# Reviewing a nanobody against the molybdopterin synthase sulfur carrier subunit

A phenylalanine at the end of a strand, just ahead of a glycine and a proline, marks this site on the molybdopterin synthase sulfur carrier subunit from Ogataea. Nearby are a short helix bearing a lysine, an acidic loop and the C-terminal tail.

Target sequence: MVAVAIEYFGPAKTYTNGVAHERVELTEPATLNTLIQHVGRSYSSEFAQYIVSSCGVVVNEDYVETERIGIEFFGKNIALQSGDVVGIIPPVSSG

Starting nanobody: QVQLAETGGGLVQPGGARTLSCAASESISSLIFMGWYRQAPGKPRELVAEIDMGDRAYYGDSLKGRFTISRDNAANTVNLQMNNLAPEDTALYYCNAIRMGPRRVEQYWGQGTQVTVSS

Backbone model:
Amino acid sequence: MVAVAIEYFGPAKTYTNGVAHERVELTEPATLNTLIQHVGRSYSSEFAQYIVSSCGVVVNEDYVETERIGIEFFGKNIALQSGDVVGIIPPVSSG
Amino acid sequence: QVQLAETGGGLVQPGGARTLSCAASESISSLIFMGWYRQAPGKPRELVAEIDMGDRAYYGDSLKGRFTISRDNAANTVNLQMNNLAPEDTALYYCNAIRMGPRRVEQYWGQGTQVTVSS
Repeated sequence: MVAVAIEYFGPAKTYTNGVAHERVELTEPATLNTLIQHVGRSYSSEFAQYIVSSCGVVVNEDYVETERIGIEFFGKNIALQSGDVVGIIPPVSSG
Repeated sequence: QVQLAETGGGLVQPGGARTLSCAASESISSLIFMGWYRQAPGKPRELVAEIDMGDRAYYGDSLKGRFTISRDNAANTVNLQMNNLAPEDTALYYCNAIRMGPRRVEQYWGQGTQVTVSS
């Protein structure tokens, strides 16, 4: 098991009903992909799609680059280790 | 490096109101999210409120309706209006800010200001 934290910013919290952060345990191999699929199961498939299609994603504050053509490919090559912190950063426009 | 300074804490009676203010060392127009978290002794830190640069607000699950977050661009502060305070609101309140850096996201925290609600 790999234990990671995930942080939700801004409008992402409308999908989590106000949860701003949580700890997630993943079976190996743990990747950003398996984390986002877990999030989809925990909250909704709509949330997972929103993350993949619209949100910036960081691991330990570093921007990740990954394919955004669907949940199946998102973050498959980005391994996660215990203690990693993943941030979900929706787009924000000034207003 | 962004520095955040909280003010407005102190002792308040149940049912009372208080406004916390967070001043930033750089323009708050460059911070995509700013917010308030709180931590009571023996409890995990929890979200109170967050505001984005478009002035959209997001609140912690248990705090809706009593607290209001706002940005004051002229004063360069983010404010938390707390109404109808109760003993369970006693906590150290922290200001938080998020900046999108060129290579990474930057997260900043203030030192915290204590709010104590005593009966």

Every structure and outcome here is computed, and none is measured. Numbering runs sequentially along each chain, without an antibody scheme. Substitutions are always in the binder, and each mutant is built on the running best.

## 1. L31F and Y58W

The predicted outcome of L31F with Y58W is a gain in binding. In CDR2, tryptophan keeps the tyrosine's contacts with target G10 and P11 and trades target T14 for K13. Position 31, in CDR1, makes no steady contact either way. That points to position 58, though neither substitution is isolated. Both carry forward.

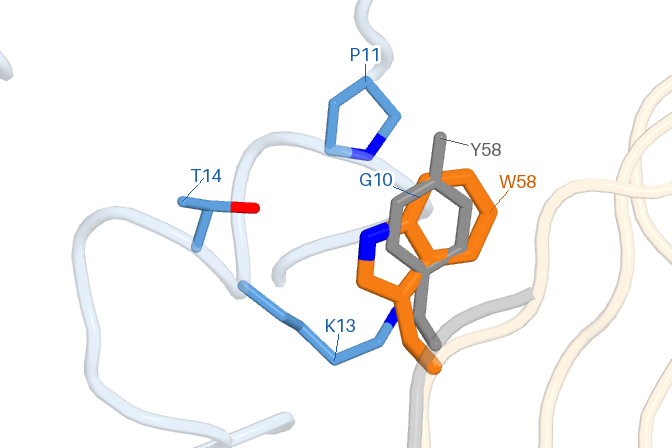
Y58W beside target G10, P11, K13 and T14, with the old side chain gray, the new one orange and target residues blue. Here and below, any dashes link polar atoms that lie close in one sampled model; the text follows the consensus of the predictions, so the two can differ.

## 2. I32V, F33Y and G101L

Per the model, I32V, F33Y and G101L together move binding downward. In CDR1, V32 still meets target V92, while Y33 loses target P11. In CDR3, L101 gives up the glycine's backbone hydrogen bond to target Y63, and binder R104 loses its hydrogen bonds to target N60 and Y63. Despite new bonds elsewhere, this rearrangement may be the cost.

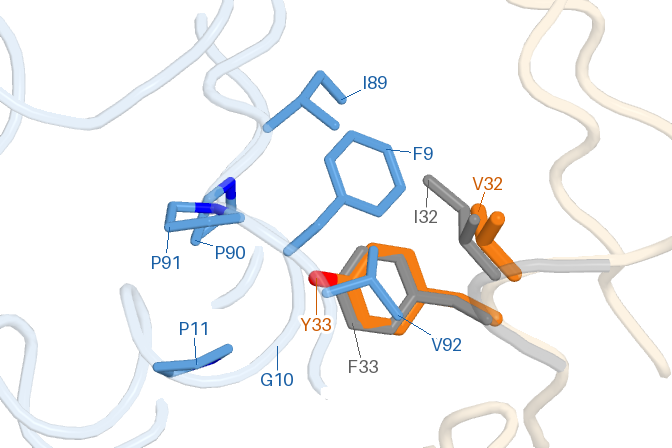
F33Y and I32V near target F9, G10, P11 and I89 through V92.

## 3. I98V and R104E

If I98V with R104E is tested, it is expected to come out far behind the running best. Both sit in CDR3, and V98 retains target F9. R104 forms salt bridges with target E61 and D62, whereas glutamate loses them and puts a like charge beside D62. Repulsion is the likely problem.

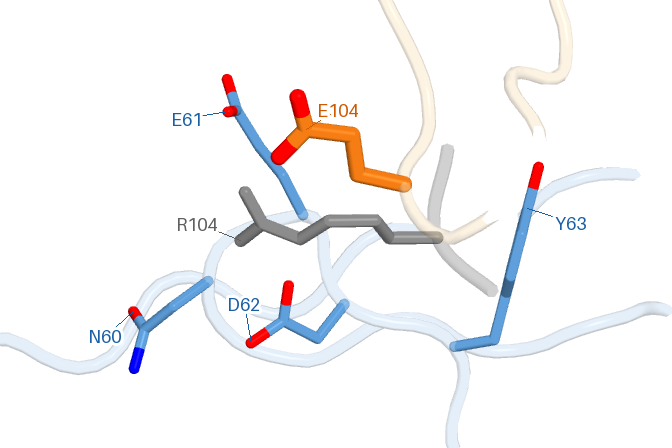
R104E beside target N60, E61, D62 and Y63.

## 4. F33Y, M53I and I98L

With F33Y, M53I and I98L in place, the binder is predicted to outbind the running best. Y33 keeps the phenylalanine's contacts, and its hydroxyl can now hydrogen-bond to the backbone of target P90. In CDR2, I53 settles against target V92, which methionine only grazes. L98 reaches target I89 as well as F9. Any of these could help, and all three carry forward.

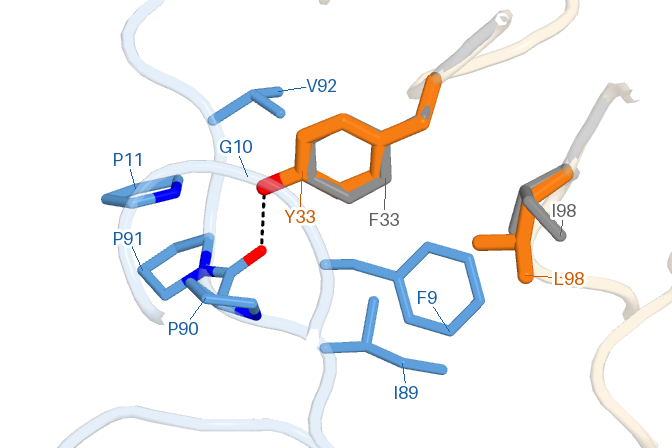
F33Y and I98L near target F9, G10, P11 and I89 through V92.

## 5. M100A and G101L

The prediction is that M100A with G101L strengthens binding. This is surprising locally, since alanine gives up the methionine's packing against target Y63 and I89, and L101 loses the backbone bond to Y63. However, binder R103 now pairs its backbone with that of Y63, and binder D52 gains hydrogen bonds to target S93. The loops may simply seat better. Both substitutions carry forward.

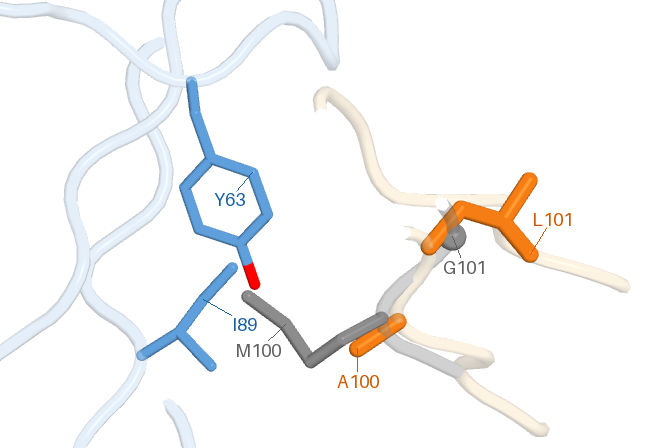
M100A and G101L beside target Y63 and I89.

## 6. R56A

The modelled outcome of R56A is a gain in binding. This CDR2 arginine only brushes target P11, P91, V92 and S93, and alanine just skims S93. The contacts do not explain the gain, though shedding a flexible charge with no partner might. R56A carries forward.

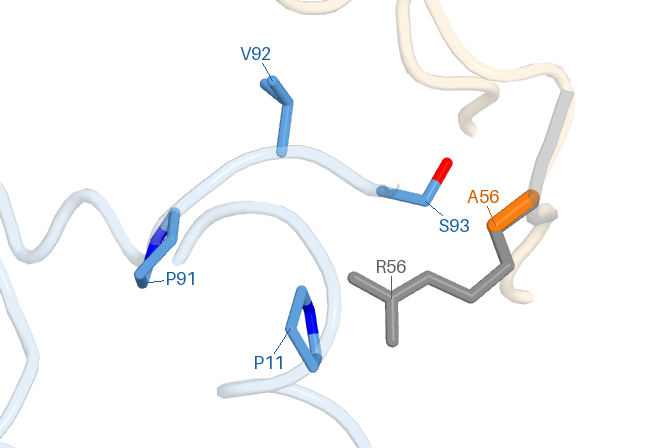
R56A near target P11, P91, V92 and S93.

## 7. G54N and V105Y

Per the model, binding after G54N and V105Y moves sharply downward. In CDR2, asparagine still bonds to target S93, as the glycine backbone does, and adds target G95. In CDR3, Y105 keeps the backbone pairing with target E61 and gains a hydrogen bond to target Y63, but loses packing against E61. Either larger residue may strain the fit.

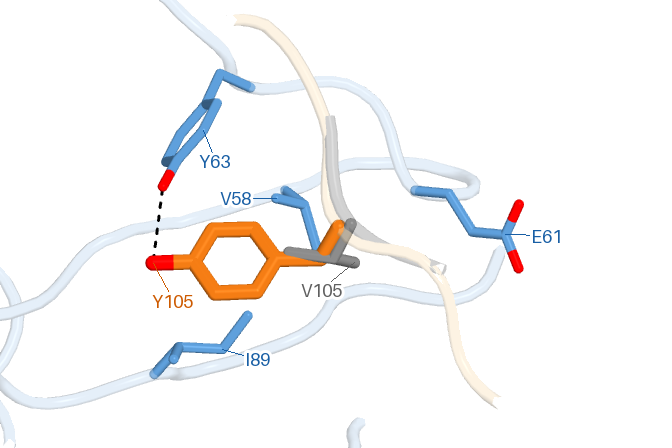
V105Y among target V58, E61, Y63 and I89.

## 8. G54A and L98Q

Tested together, G54A and L98Q are expected to fall far behind the running best. The model cannot place this mutant reliably, so its contacts are unknown. Glutamine is a polar replacement for a leucine lying against hydrophobic target F9 and I89, and alanine may restrict the backbone that bonds to target S93.

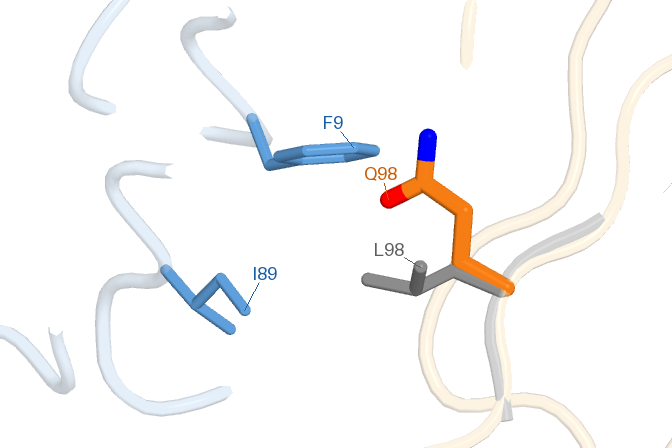
L98Q laid onto the earlier design's pose, beside target F9 and I89.

## 9. G54H, W58N and E106R

With G54H, W58N and E106R in place, the binder is predicted to underperform the running best badly. H54 lies along the target's tail without the backbone bond to S93. N58 scarcely reaches target G10 and P11, which tryptophan covers. In CDR3, R106 gains a salt bridge with target E61, apparently too little to compensate.

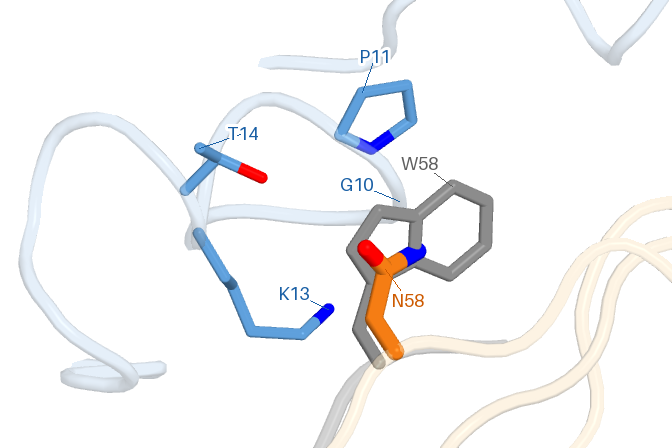
W58N near target G10, P11, K13 and T14.

## 10. Y59V and V105F

The model suggests that Y59V with V105F greatly weakens binding. Position 59, in CDR2, loses only a glancing contact with target G18. F105 keeps most of the valine's partners, but distant contacts shift: binder Y37 leaves target A20, and binder W58 leaves target G10. A ring at 105 may push the binder out of position, though Y59V could also contribute.

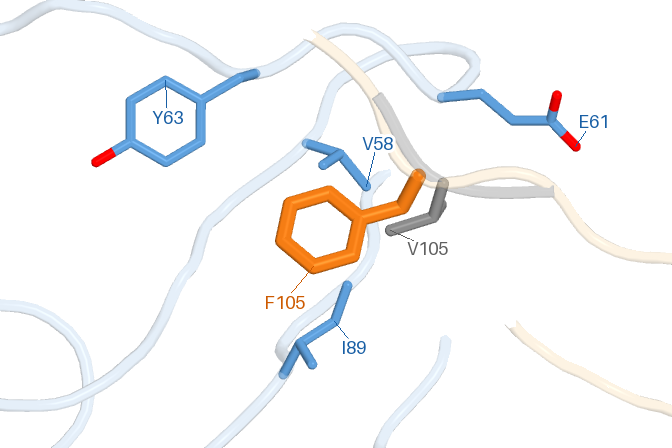
V105F among target V58, E61, Y63 and I89.

## 11. W58L

The computed outcome of W58L is no real change in binding. Leucine exchanges target G10 and P11 for K13, and binder Q107 picks up target F9 as binder E50 lets it go. An aromatic ring therefore seems optional here. The running best keeps W58.

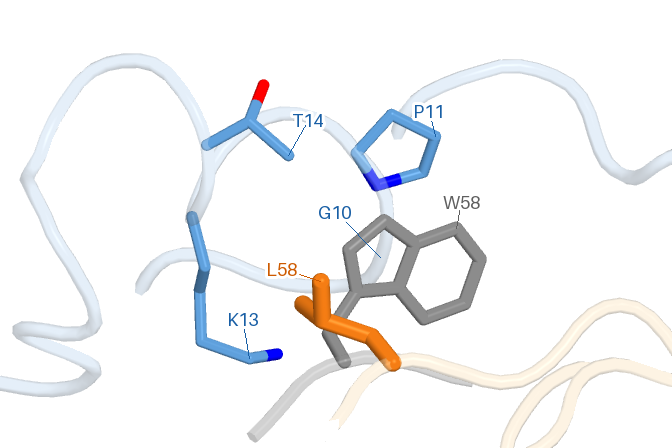
W58L near target G10, P11, K13 and T14.

## 12. E50S and A100V

Per the model, E50S with A100V sends binding steeply downward. In CDR2, E50 forms a salt bridge with target K13, bonds to the backbone of target G10 and rests against target F9. Serine, short and neutral, loses all of this. V100 adds packing against target Y63, so the missing glutamate is the likelier cause.

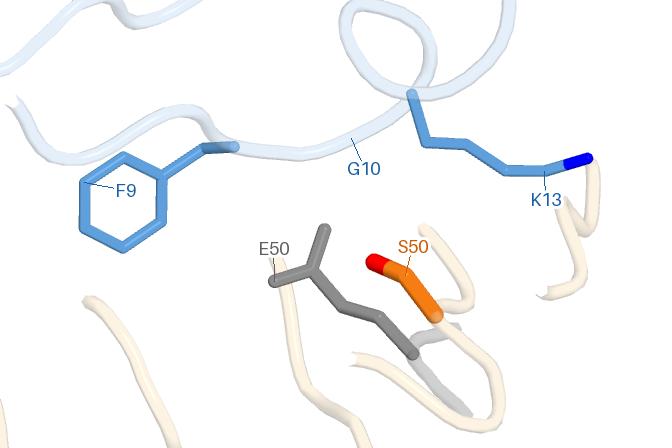
E50S beside target F9, G10 and K13.

## 13. Y33F and A100M

In a test, Y33F with A100M is predicted to finish behind the running best. Phenylalanine keeps the hydrophobic contacts but has no hydroxyl for target P90, and M100 still only grazes target Y63. Binder D52 also loses its hydrogen bonds to target S93. A looser grip on the tail may explain the drop.

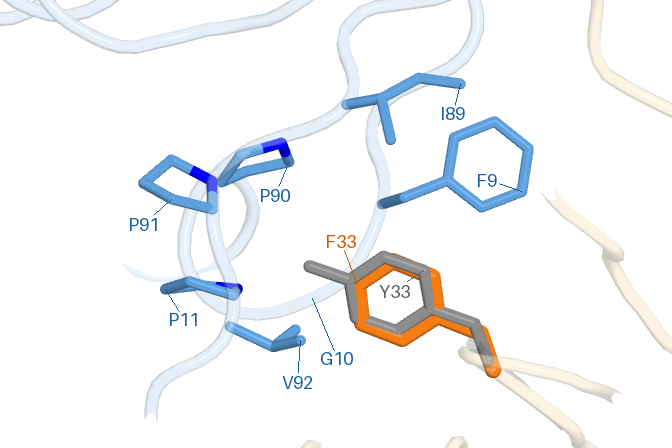
Y33F near target F9, G10, P11 and I89 through V92.

## 14. Y33L

With Y33L alone, the modelled binder falls well short of the running best. Leucine still touches target F9, G10 and V92 but cannot bond to P90. Binder I53 also slips off target V92, and binder L98 off target I89. The tyrosine probably organizes the packing around it.

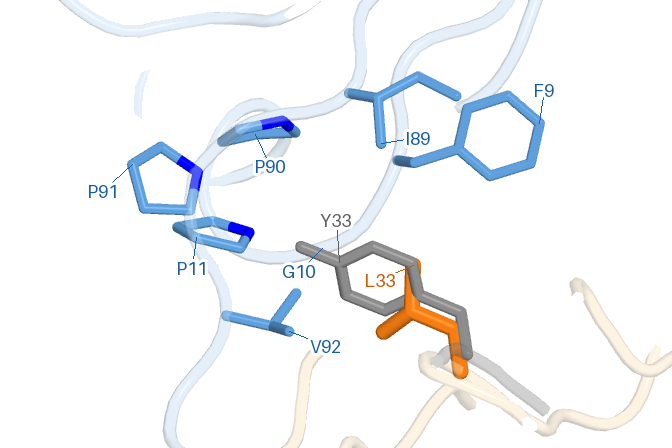
Y33L near target F9, G10, P11 and I89 through V92.

## 15. V105T

The prediction is that V105T leaves binding about unchanged. Threonine loses packing against target V58 and E61 but retains target Y63, I89 and the backbone pairing with E61. It has nearly the shape of valine, suggesting that size matters more here than polarity. V105 stays.

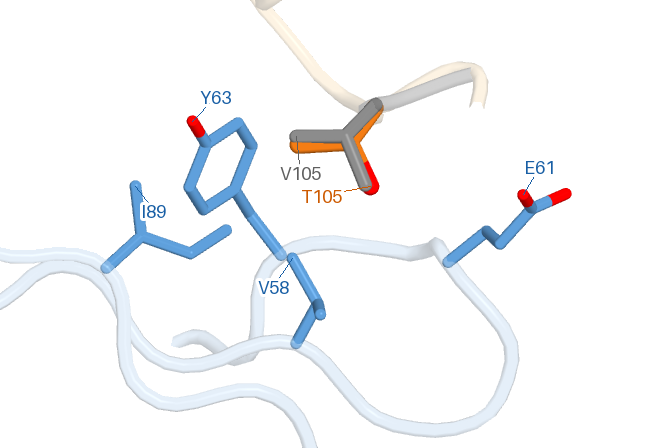
V105T among target V58, E61, Y63 and I89.

## 16. R104N

The predicted outcome of R104N is no real change. In this running best, the arginine only skims target E61, D62 and Y63, and asparagine does the same. The earlier salt bridges are already gone, so a neutral residue presumably gives up little. R104 stays.

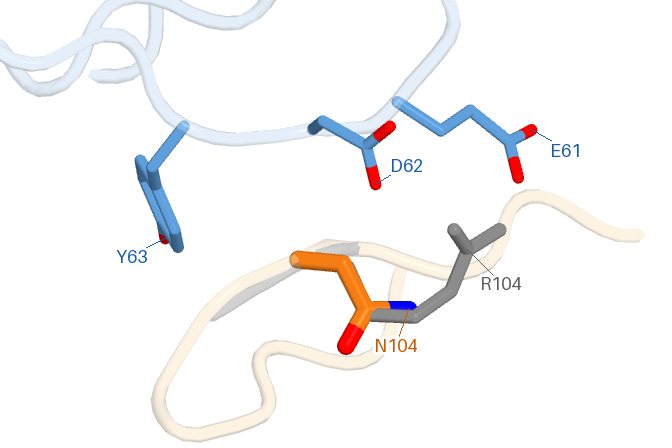
R104N beside target E61, D62 and Y63.

## 17. G54Q and R103E

Per the model, binding after G54Q and R103E moves downward. Glutamine loses the backbone bond to target S93, and binder D52 loses its bonds there too. In CDR3, E103 preserves the backbone pairing with target Y63. The disturbed tail contacts are a plausible cause, though added negative charge near the acidic loop may count too.

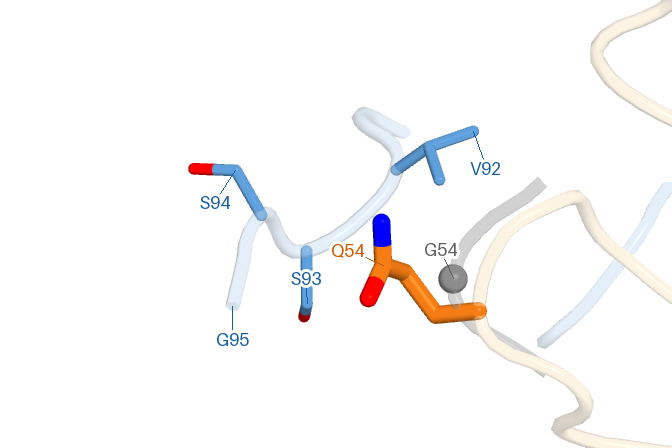
Q54 from the G54Q substitution, along target V92, S93, S94 and G95.

## 18. G54N and L98F

If G54N with L98F is tested, it is expected to trail the running best by a wide margin. N54 bonds to the backbone of target S93, and F98 keeps target F9 and I89. Yet binder Y33 and D52 both lose target V92, hinting that bulk at either position displaces its neighbours.

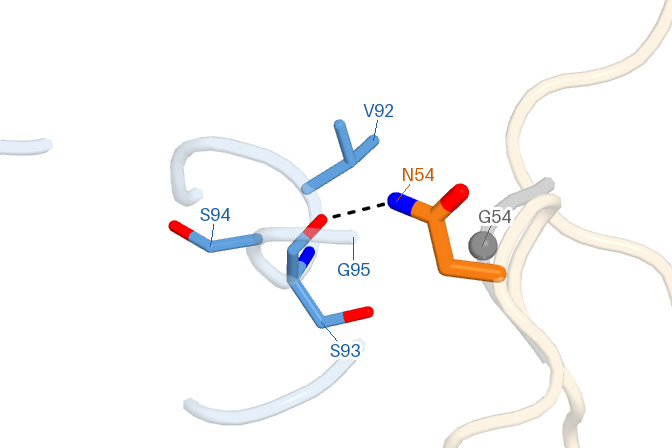
G54N along target V92, S93, S94 and G95.

## 19. D52R and N96H

With D52R and N96H in place, the binder is predicted to do far worse than the running best. In CDR2, the short aspartate bonds to both the side chain and backbone of target S93. Arginine keeps only target V92, and binder G54 loses S93 as well. Position 96, in CDR3, hardly meets target F9 either way, so D52R is the stronger suspect.

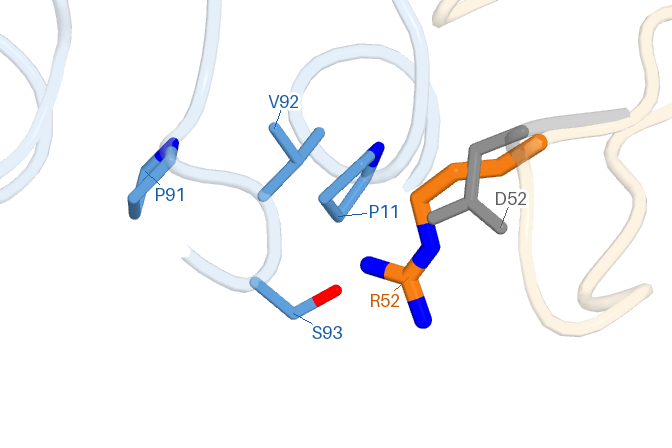
D52R near target P11, P91, V92 and S93.

## What this target wants

The overall best is mutant 6, carrying L31F, F33Y, M53I, R56A, Y58W, I98L, M100A and G101L. It is predicted to bind far better than the start, with a confidently modelled interface.

Final nanobody: QVQLAETGGGLVQPGGARTLSCAASESISSFIYMGWYRQAPGKPRELVAEIDIGDAAWYGDSLKGRFTISRDNAANTVNLQMNNLAPEDTALYYCNALRALPRRVEQYWGQGTQVTVSS

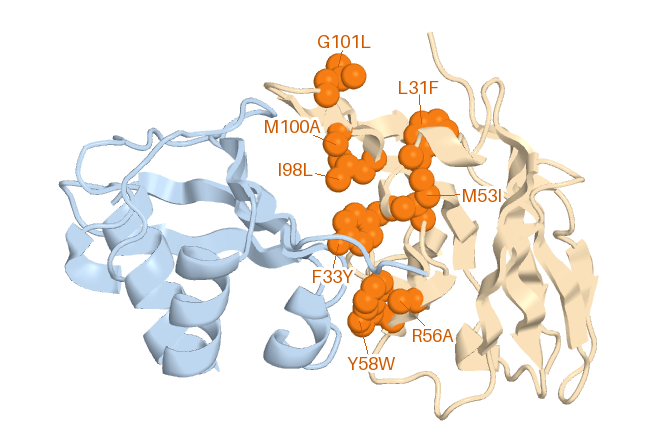
The final complex, with the target pale blue, the binder pale orange and side chains that differ from the start as orange spheres.

The predictions favor hydrophobic cover over target F9, I89 and V92, supplied by binder Y33, L98, I32 and I53. Tyrosine suits position 33 because it also bonds to target P90. They favor glutamate at binder 50 for target K13 and G10, and aspartate at 52 with glycine at 54 for target S93. Binder 103 and 105 pair their backbones with target Y63 and E61, and 105 suits a small branched side chain. Framework Y37, R45 and L47 meet target K13, A20 and H21.

There is latitude at binder 58, for tryptophan or leucine, and at 104, for arginine or asparagine, while 56 does better with alanine than arginine. The predictions argue against leucine at 33. With less certainty, because these substitutions come only in combination, they also argue against any side chain at 54, rings at 105, a polar or aromatic residue at 98, loss of the acids at 50 and 52, and negative charge facing target E61 and D62.